Substitutions in a minibinder against proteasome assembly chaperone 3

The target was proteasome assembly chaperone 3 from the Chlorella clade, or possibly one domain of it.

Target sequence: MAATSVSGVPLRSEAFEAEVGGAVARCLLTAYADRLLVIVSQLGTLGSIISAERERVLGGGETYRVDTLLGPREQPLPELCARQLAERLAAAGSYKPLLLCLALRRDALTRAGVAQVVAAVTQHAAAVLGASSAPPAAQPQAPPPM

Starting binder sequence: MRKLSEEERDEFQLELLIDFFDKLAAEGKYSKSKLKEFLEGMKFGDEEFEKELLEMIEKADENNEEDWEKIREFVEKKEFSR

This is the structural model for those sequences.
């Protein structure tokens, strides 16, 4: 399901609920031209705003720059969440810089809760990153209107 | 996994926008570019509201706190009128 921008041009976005630490988290994914915005909130706030960006390094290795842009700094679990999301999205073929807004309840901000966030977001990311990208001529099932 | 209704998404996004203003105020530094980027992917279910909001942001002076307080009040009015 695509969200429509202010100008009426379709913008790839999805809003959904996911279970994190036994409670509902409201999630919003929006694919911009130059980055992916991921919001996961149990508190009705943005929480920590964290960027994760893939870097090319000398020597050919790949690393991720993870920075907390707004909110409390030096929070290892939110930064881990951003890094793991960026890694999973890269494995799925998306190297867009990631902007993660994460506001979990205190009892959900755990390694298990992070894993649940990563799994839920990764499951839904295809819808905003162009998961219907099969060439039109390559659909052998019941044809969609095209 | 349950998708949010359009009304639920609009309400969620409005809550987030209010928090974004609070975060910018706490930093003591308003940024048009950060706010415009944040808003570009958001829907509030009211095209007139969205257009007026962007116009207010364009006119605001990043160093004039009063301009930003007016924008925040405008957003709060929308939330209370839901």
């Amino acid at each position: 399901m695509a969200a429509t921008s202010v100008s009426g041009v379709p913008l790839r976005s999805e809003a959904f609920e996911a279970e994190v630490g036994g409670a509902v988290a409201r999630c919003l994914l929006t694919a911009y031209a130059d980055r992916l915005l991921v919001i996961v909130s149990q508190l009705g706030t943005l929480g920590s705003i964290i960027s994760a960006e893939r870097e090319r390094v000398l020597g050919g290795g790949e690393t991720y720059r993870v920075d907390t842009l707004l909110g409390p700094r030096e929070q290892p679990l939110p930064e881990l969440c951003a890094r793991q999301l960026a890694e999973r999205l890269a494995a799925a073929g998306s190297y867009k810089p990631l902007l993660l807004c994460l506001a979990l309840r205190r009892d959900a901000l755990t390694r298990a809760g992070v894993a649940q966030v990563v799994a839920a977001v990764t499951q839904h990311a295809a819808a905003v990153l162009g998961a219907s990208s099969a060439p039109p001529a390559a659909q052998p099932q019941a044809p969609p209107p095209m | 996994m349950r998708k949010l209704s359009e009304e639920e998404r609009d309400e969620f996004q409005l809550e987030l926008l209010i928090d974004f203003f609070d975060k910018l105020a706490a930093e003591g530094k308003y940024s048009k570019s950060k706010l415009k980027e944040f808003l570009e992917g958001m829907k509030f279910g009211d095209e007139e509201f969205e257009k007026e909001l962007l116009e207010m942001i364009e006119k605001a002076d990043e160093n004039n706190e009063e301009d930003w307080e007016k924008i925040r009040e405008f957003v709060e009015k929308k939330e209370f009128s839901r």

All structures and changes in binding described here were predicted by computation, not measured.

The first design combined the binder substitutions R2Y and E40M, and their predicted effect on binding was unfavorable. In the binder's N-terminal loop, Tyr2 kept the backbone hydrogen bond to target Glu17 but replaced arginine's salt bridge with packing. Met40, in helix 2, settled against target Leu11. Losing the charge pair may have outweighed this added packing.

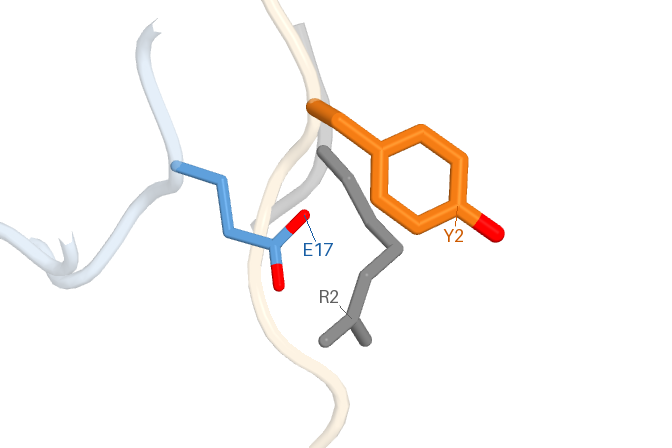
R2Y beside target Glu17, with the old side chain gray, the new one orange and target residues blue. The close-ups each come from a single predicted structure, whose polar contacts are dashed; the text goes by what most predictions agree on, which may be fewer bonds.

With L16V and G41Y, also made from the starting design, predicted binding went down. Val16, in helix 1, kept target Ile39 but lost Thr45 and Leu46. Tyr41, in helix 2, reached target Arg35 and Pro97 through Leu99, but the binder shifted and its Glu37 lost a salt bridge to that arginine. The ring may have needed more room than glycine had left.

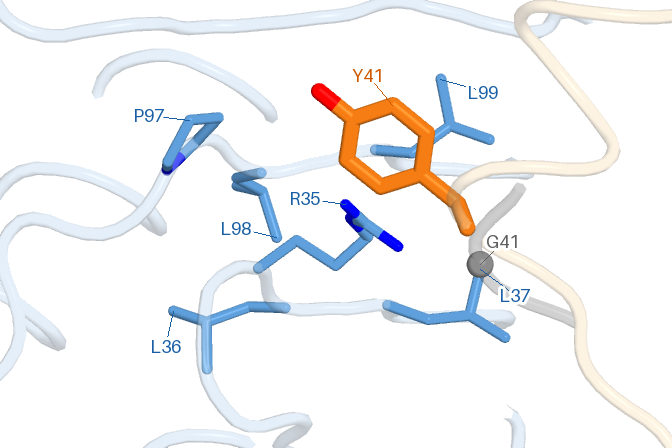
G41Y near target Arg35 and Pro97 through Leu99, with the old binder laid onto the new pose.

Next came K34L, and modelled binding improved. Lys34, in helix 2, had no stable partner, whereas leucine packed against target Leu69 and Leu70. Binder Phe20 and Leu24 also gained contact with Leu70, suggesting that a hydrophobic cluster had formed around this target loop. This design became the current lead.

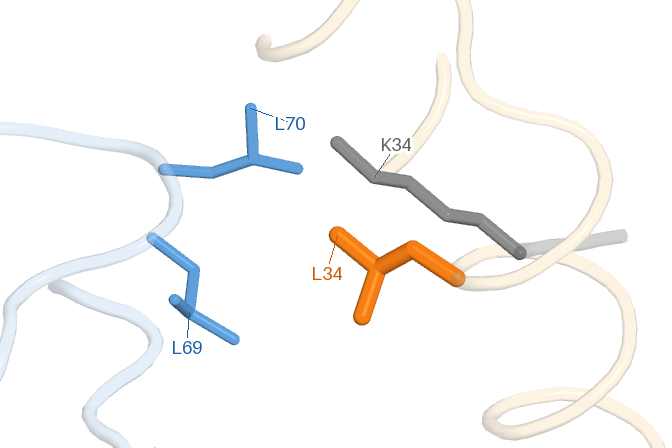
K34L beside target Leu69 and Leu70.

Consider M1L with D19Y. Relative to the current lead, predicted affinity was greatly lowered, and the binder could not be placed reliably. Met1 had rested against target Phe16, Ala18, Ala120 and His124, while Asp19, in helix 1, had hydrogen-bonded to the backbone of target Leu46. A bulky tyrosine might disrupt that bond, but neither substitution could be singled out.

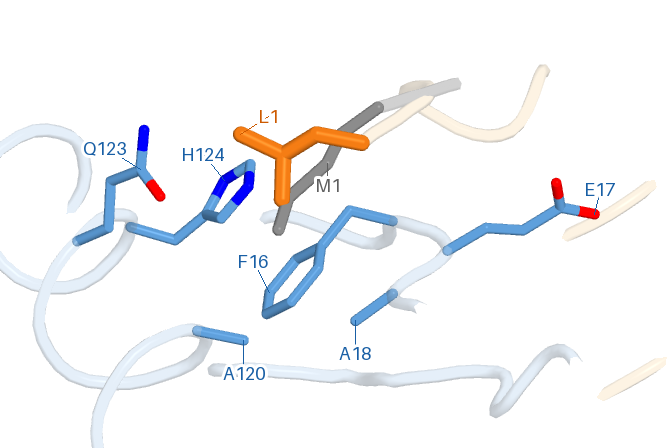
M1L with target Phe16, Ala18, Ala120 and His124.

The computed effect of K3R and L4Y on binding was strongly unfavorable. In the N-terminal loop, Arg3 formed a salt bridge with target Glu14, which lysine had only grazed. Tyr4 retained leucine's contacts with target Ala15 through Glu17 and added hydrogen bonds to Glu17 and Arg26. These gains did not explain the result. Losses in helix 1 may have mattered more: binder Arg9, Phe12 and Leu16 lost their respective hydrogen bond or packing with target Ser13, Ser41 and Thr45.

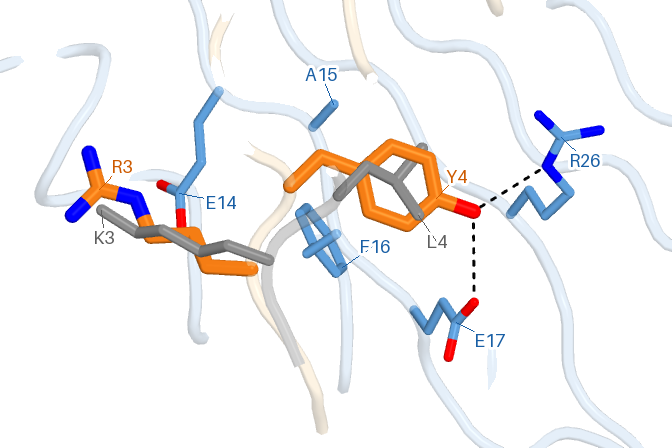
K3R and L4Y with target Glu14 through Glu17 and Arg26.

With K3F and E15Y, predicted binding fell sharply, and no dependable bound arrangement emerged. Binder Lys3 had made little contact, but Glu15, in helix 1, had formed a salt bridge with target Arg26. Tyrosine could not supply that charge, although the cause of the decline remained uncertain.

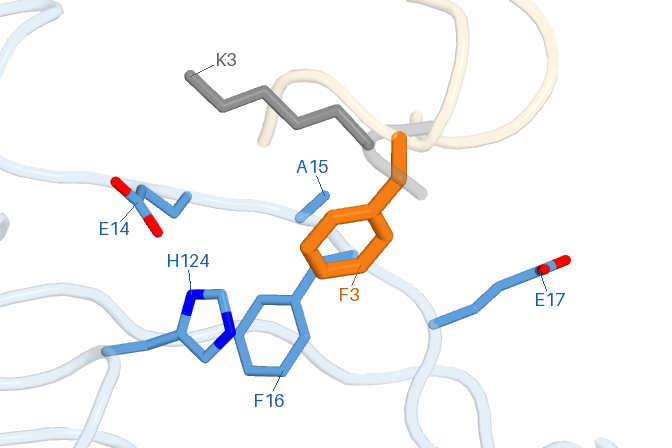
K3F near target Glu14 through Glu17, with the variant laid onto the earlier design's pose.

The next design carried F12Y and E40T, and modelled binding worsened greatly. Phe12, in helix 1, had packed against target Arg26, Cys27 and Ser41. Tyrosine kept only Arg26, hydrogen-bonding to its backbone, and binder Glu15 lost its salt bridge. Thr40 made closer contact with target Tyr32 than glutamate had. The added hydroxyl may have unseated the ring at position 12.

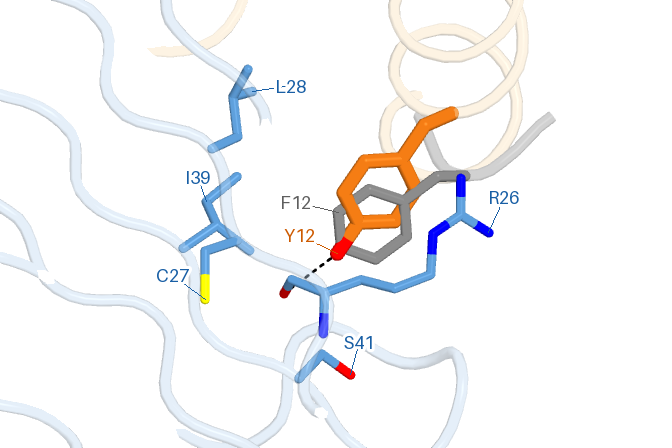
F12Y with target Arg26, Cys27 and Ser41.

Consider M1Q with F20L. Expected affinity rose above that of the current lead. Gln1 exchanged some of methionine's packing for a hydrogen bond to target His124. Leu20, in helix 1, kept target Leu46 but released Ile49 and Leu70, while binder Phe38 gained target Ile49, Leu99 and Cys101. The smaller leucine may have made room for that ring, though the two effects were not separated. Both substitutions were carried forward.

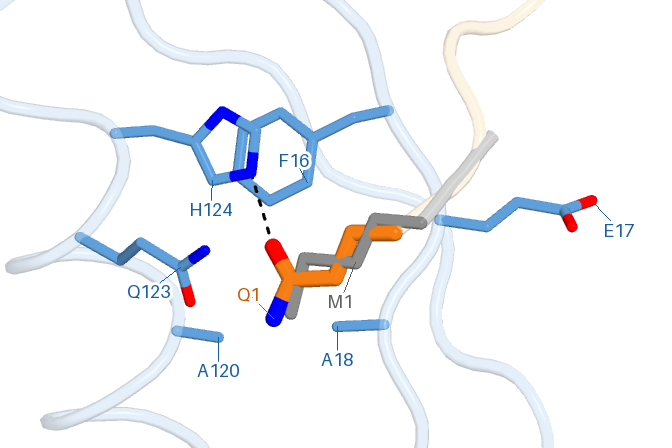
M1Q with target Phe16, Ala18, Ala120 and His124.

The predicted effect of F12Q and E40Q on binding was strongly unfavorable. Like tyrosine, Gln12 lost target Cys27 and Ser41, and the salt bridge from binder Glu15 again disappeared. Binder position 40 moved its contact from target Ala3 to Tyr32. The repetition suggested that position 12 needed a nonpolar ring, although position 40 had changed both times.

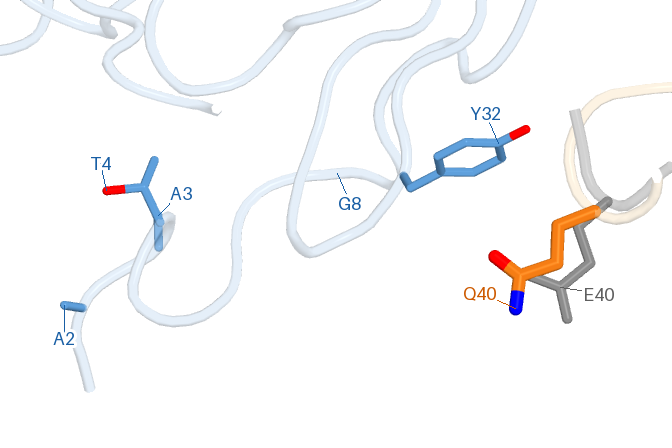
E40Q with target Ala3, Thr4 and Tyr32.

With L16I and F38E, computed binding dropped steeply. Ile16 kept leucine's partners. Phe38, in helix 2, had lain against target Ile39, Leu46, Ile49, Leu99 and Cys101, whereas glutamate met only target Leu37. Placing a carboxylate on this hydrophobic surface was probably costly, since it would shed water without gaining an opposite charge.

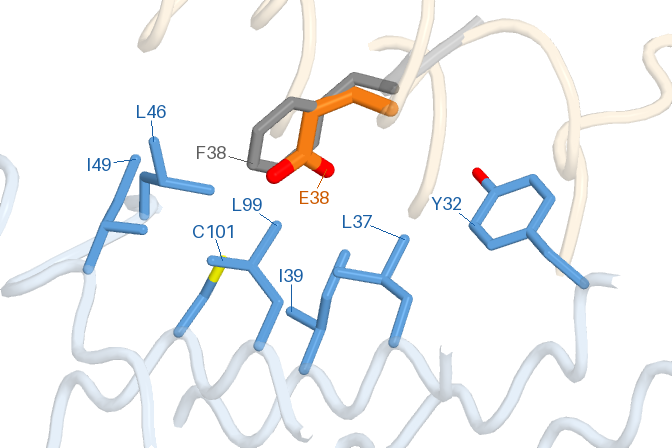
F38E with target Leu37, Ile39, Leu46, Ile49, Leu99 and Cys101.

Next came Q1N with L16M, and modelled binding worsened. The shorter Asn1 left target His124 and hydrogen-bonded to Gln123. Met16 retained leucine's contacts and added target Gly44, but binder Arg9 lost its hydrogen bond to target Ser13. Either the rearranged hydrogen bonds or the cost of ordering a flexible methionine could have contributed.

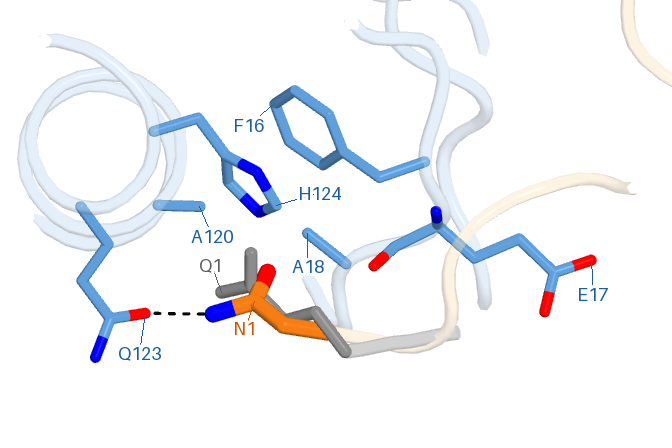
Q1N with target Gln123 and His124.

Consider L16V alone. Relative to the current lead, predicted affinity was lowered. Valine still touched target Ile39 and Leu46 but no longer reached Thr45, and binder Arg9 again lost its hydrogen bond. This isolated substitution suggested that leucine's reach suited the site; valine's branching near the backbone also tends to fit helices less well.

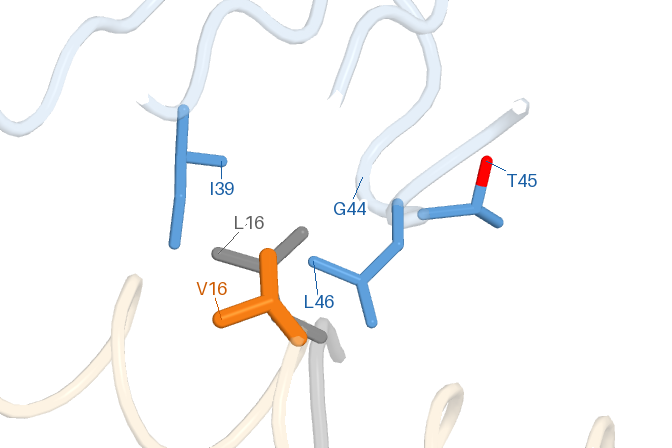
L16V with target Ile39, Thr45 and Leu46.

The computed effect of L16Q and D19L on binding was unfavorable. Gln16 kept only target Ile39. Leu19 covered target Gly44 through Leu46 but could not make aspartate's hydrogen bond, and binder Lys23 lost its own to the backbone of target Gly47. Exchanging the polar and nonpolar positions apparently matched this target loop less well.

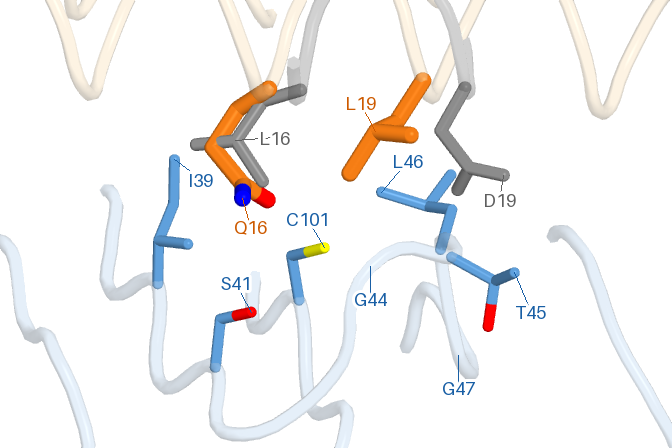
L16Q and D19L with target Ile39 and Gly44 through Gly47.

With E15D and K23L, predicted binding stayed about the same. The shorter Asp15 lost the salt bridge to target Arg26, but binder Glu8 took it over. Leu23, in helix 1, traded lysine's hydrogen bond to target Gly47 for packing against Ile49 and Leu70. Gains and losses seemed to cancel, and the current lead was retained.

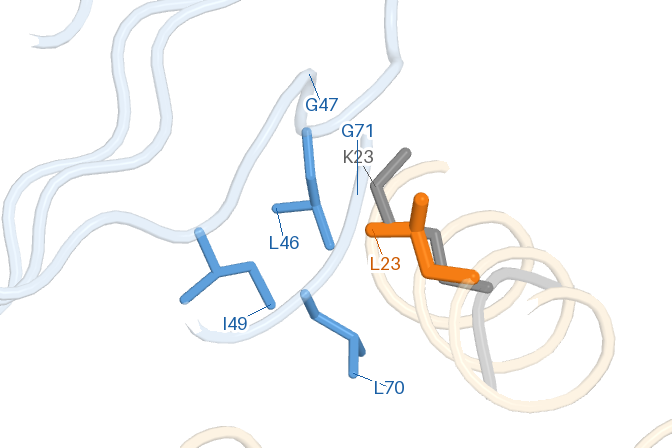
K23L with target Leu46, Gly47, Ile49 and Leu70.

The next design carried L24F and F38L, and modelled binding improved. Phe24, in helix 1, packed against target Leu70, which leucine had only brushed. Binder Lys29 also reached that residue, and binder Glu27 regained a hydrogen bond to the backbone of target Gly71. Leu38 exchanged phenylalanine's broad contacts for target Leu37 alone, just as glutamate had, suggesting that charge, more than lost packing, had been the earlier difficulty. The pair entered the current lead together, their separate contributions unknown.

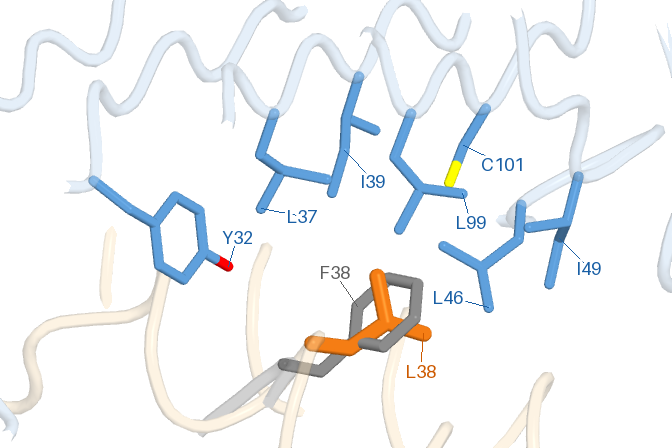
F38L with target Leu37, Ile39, Leu46, Ile49, Leu99 and Cys101.

Consider L34V. Expected affinity fell below that of the current lead. Leu34 had packed against target Ile49 and Leu70, but valine scarcely reached either, and binder Lys29 also lost the latter contact. Hydrophobicity alone appeared insufficient here without leucine's length.

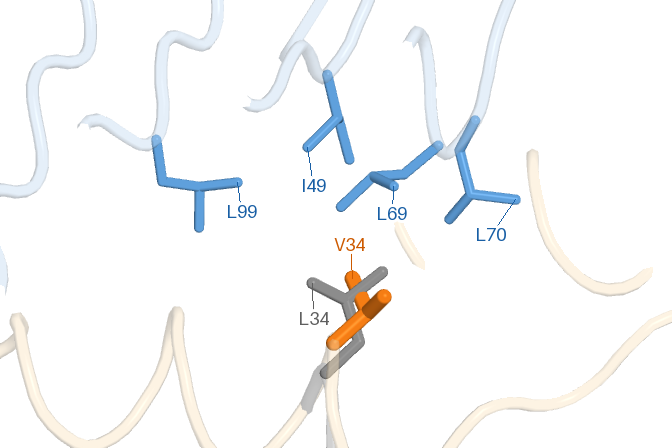
L34V with target Ile49, Leu69 and Leu70.

The predicted effect of E27A and K29R on binding was essentially null. Ala27, in helix 1, gave up the salt bridge to target Arg73, the hydrogen bond to Gly71 and most contact with Leu70. Arg29, in the following loop, traded packing against target Leu70 for a hydrogen bond to the backbone of Leu69, and stayed near the like-charged Arg73. That bond and a new contact between binder Leu38 and target Leu99 may have compensated. Neither substitution was kept.

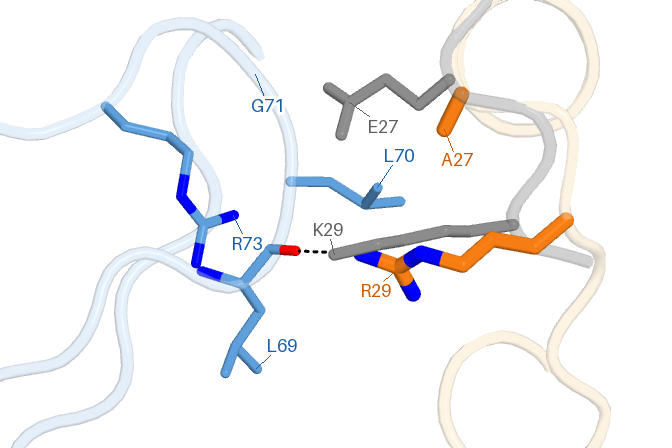
E27A and K29R with target Leu69, Leu70, Gly71 and Arg73.

The best design overall carried M1Q, F20L, L24F, K34L and F38L. Its interface was modelled with confidence, and its predicted binding was far better than that of the starting design.

Final binder sequence: QRKLSEEERDEFQLELLIDLFDKFAAEGKYSKSLLKELLEGMKFGDEEFEKELLEMIEKADENNEEDWEKIREFVEKKEFSR

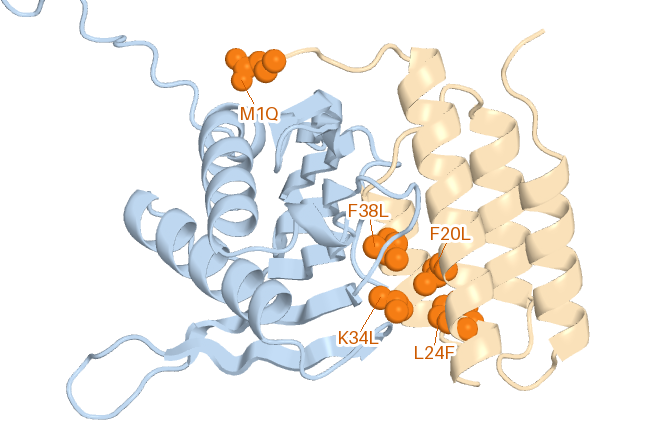
The final complex, with the target pale blue, the binder pale orange and side chains that differ from the start as orange spheres.

Taken together, the predictions favored a hydrophobic binder surface against target Leu37, Leu46, Ile49 and Leu70. Binder Leu34 had the clearest support, while Leu20, Phe24 and Leu38 succeeded in paired substitutions. Helix 1 did best with Phe12 against target Arg26, Cys27 and Ser41, and Leu16 spanning target Ile39, Thr45 and Leu46. Around this core, the favored designs kept the N-terminal backbone paired with target Ala15 and Glu17, an acidic side chain near target Arg26, and binder Asp19 bonded to the backbone of target Leu46. Binder Gln1 offered a polar partner for target His124.

The predictions disfavored valine at binder positions 16 and 34. Less certainly, because these substitutions came in pairs, they also disfavored polar groups at position 12, a negative charge at 38, replacement of Asp19, and tyrosine at 2, 4, 15 or 41. New contacts often failed to help when existing ones were displaced.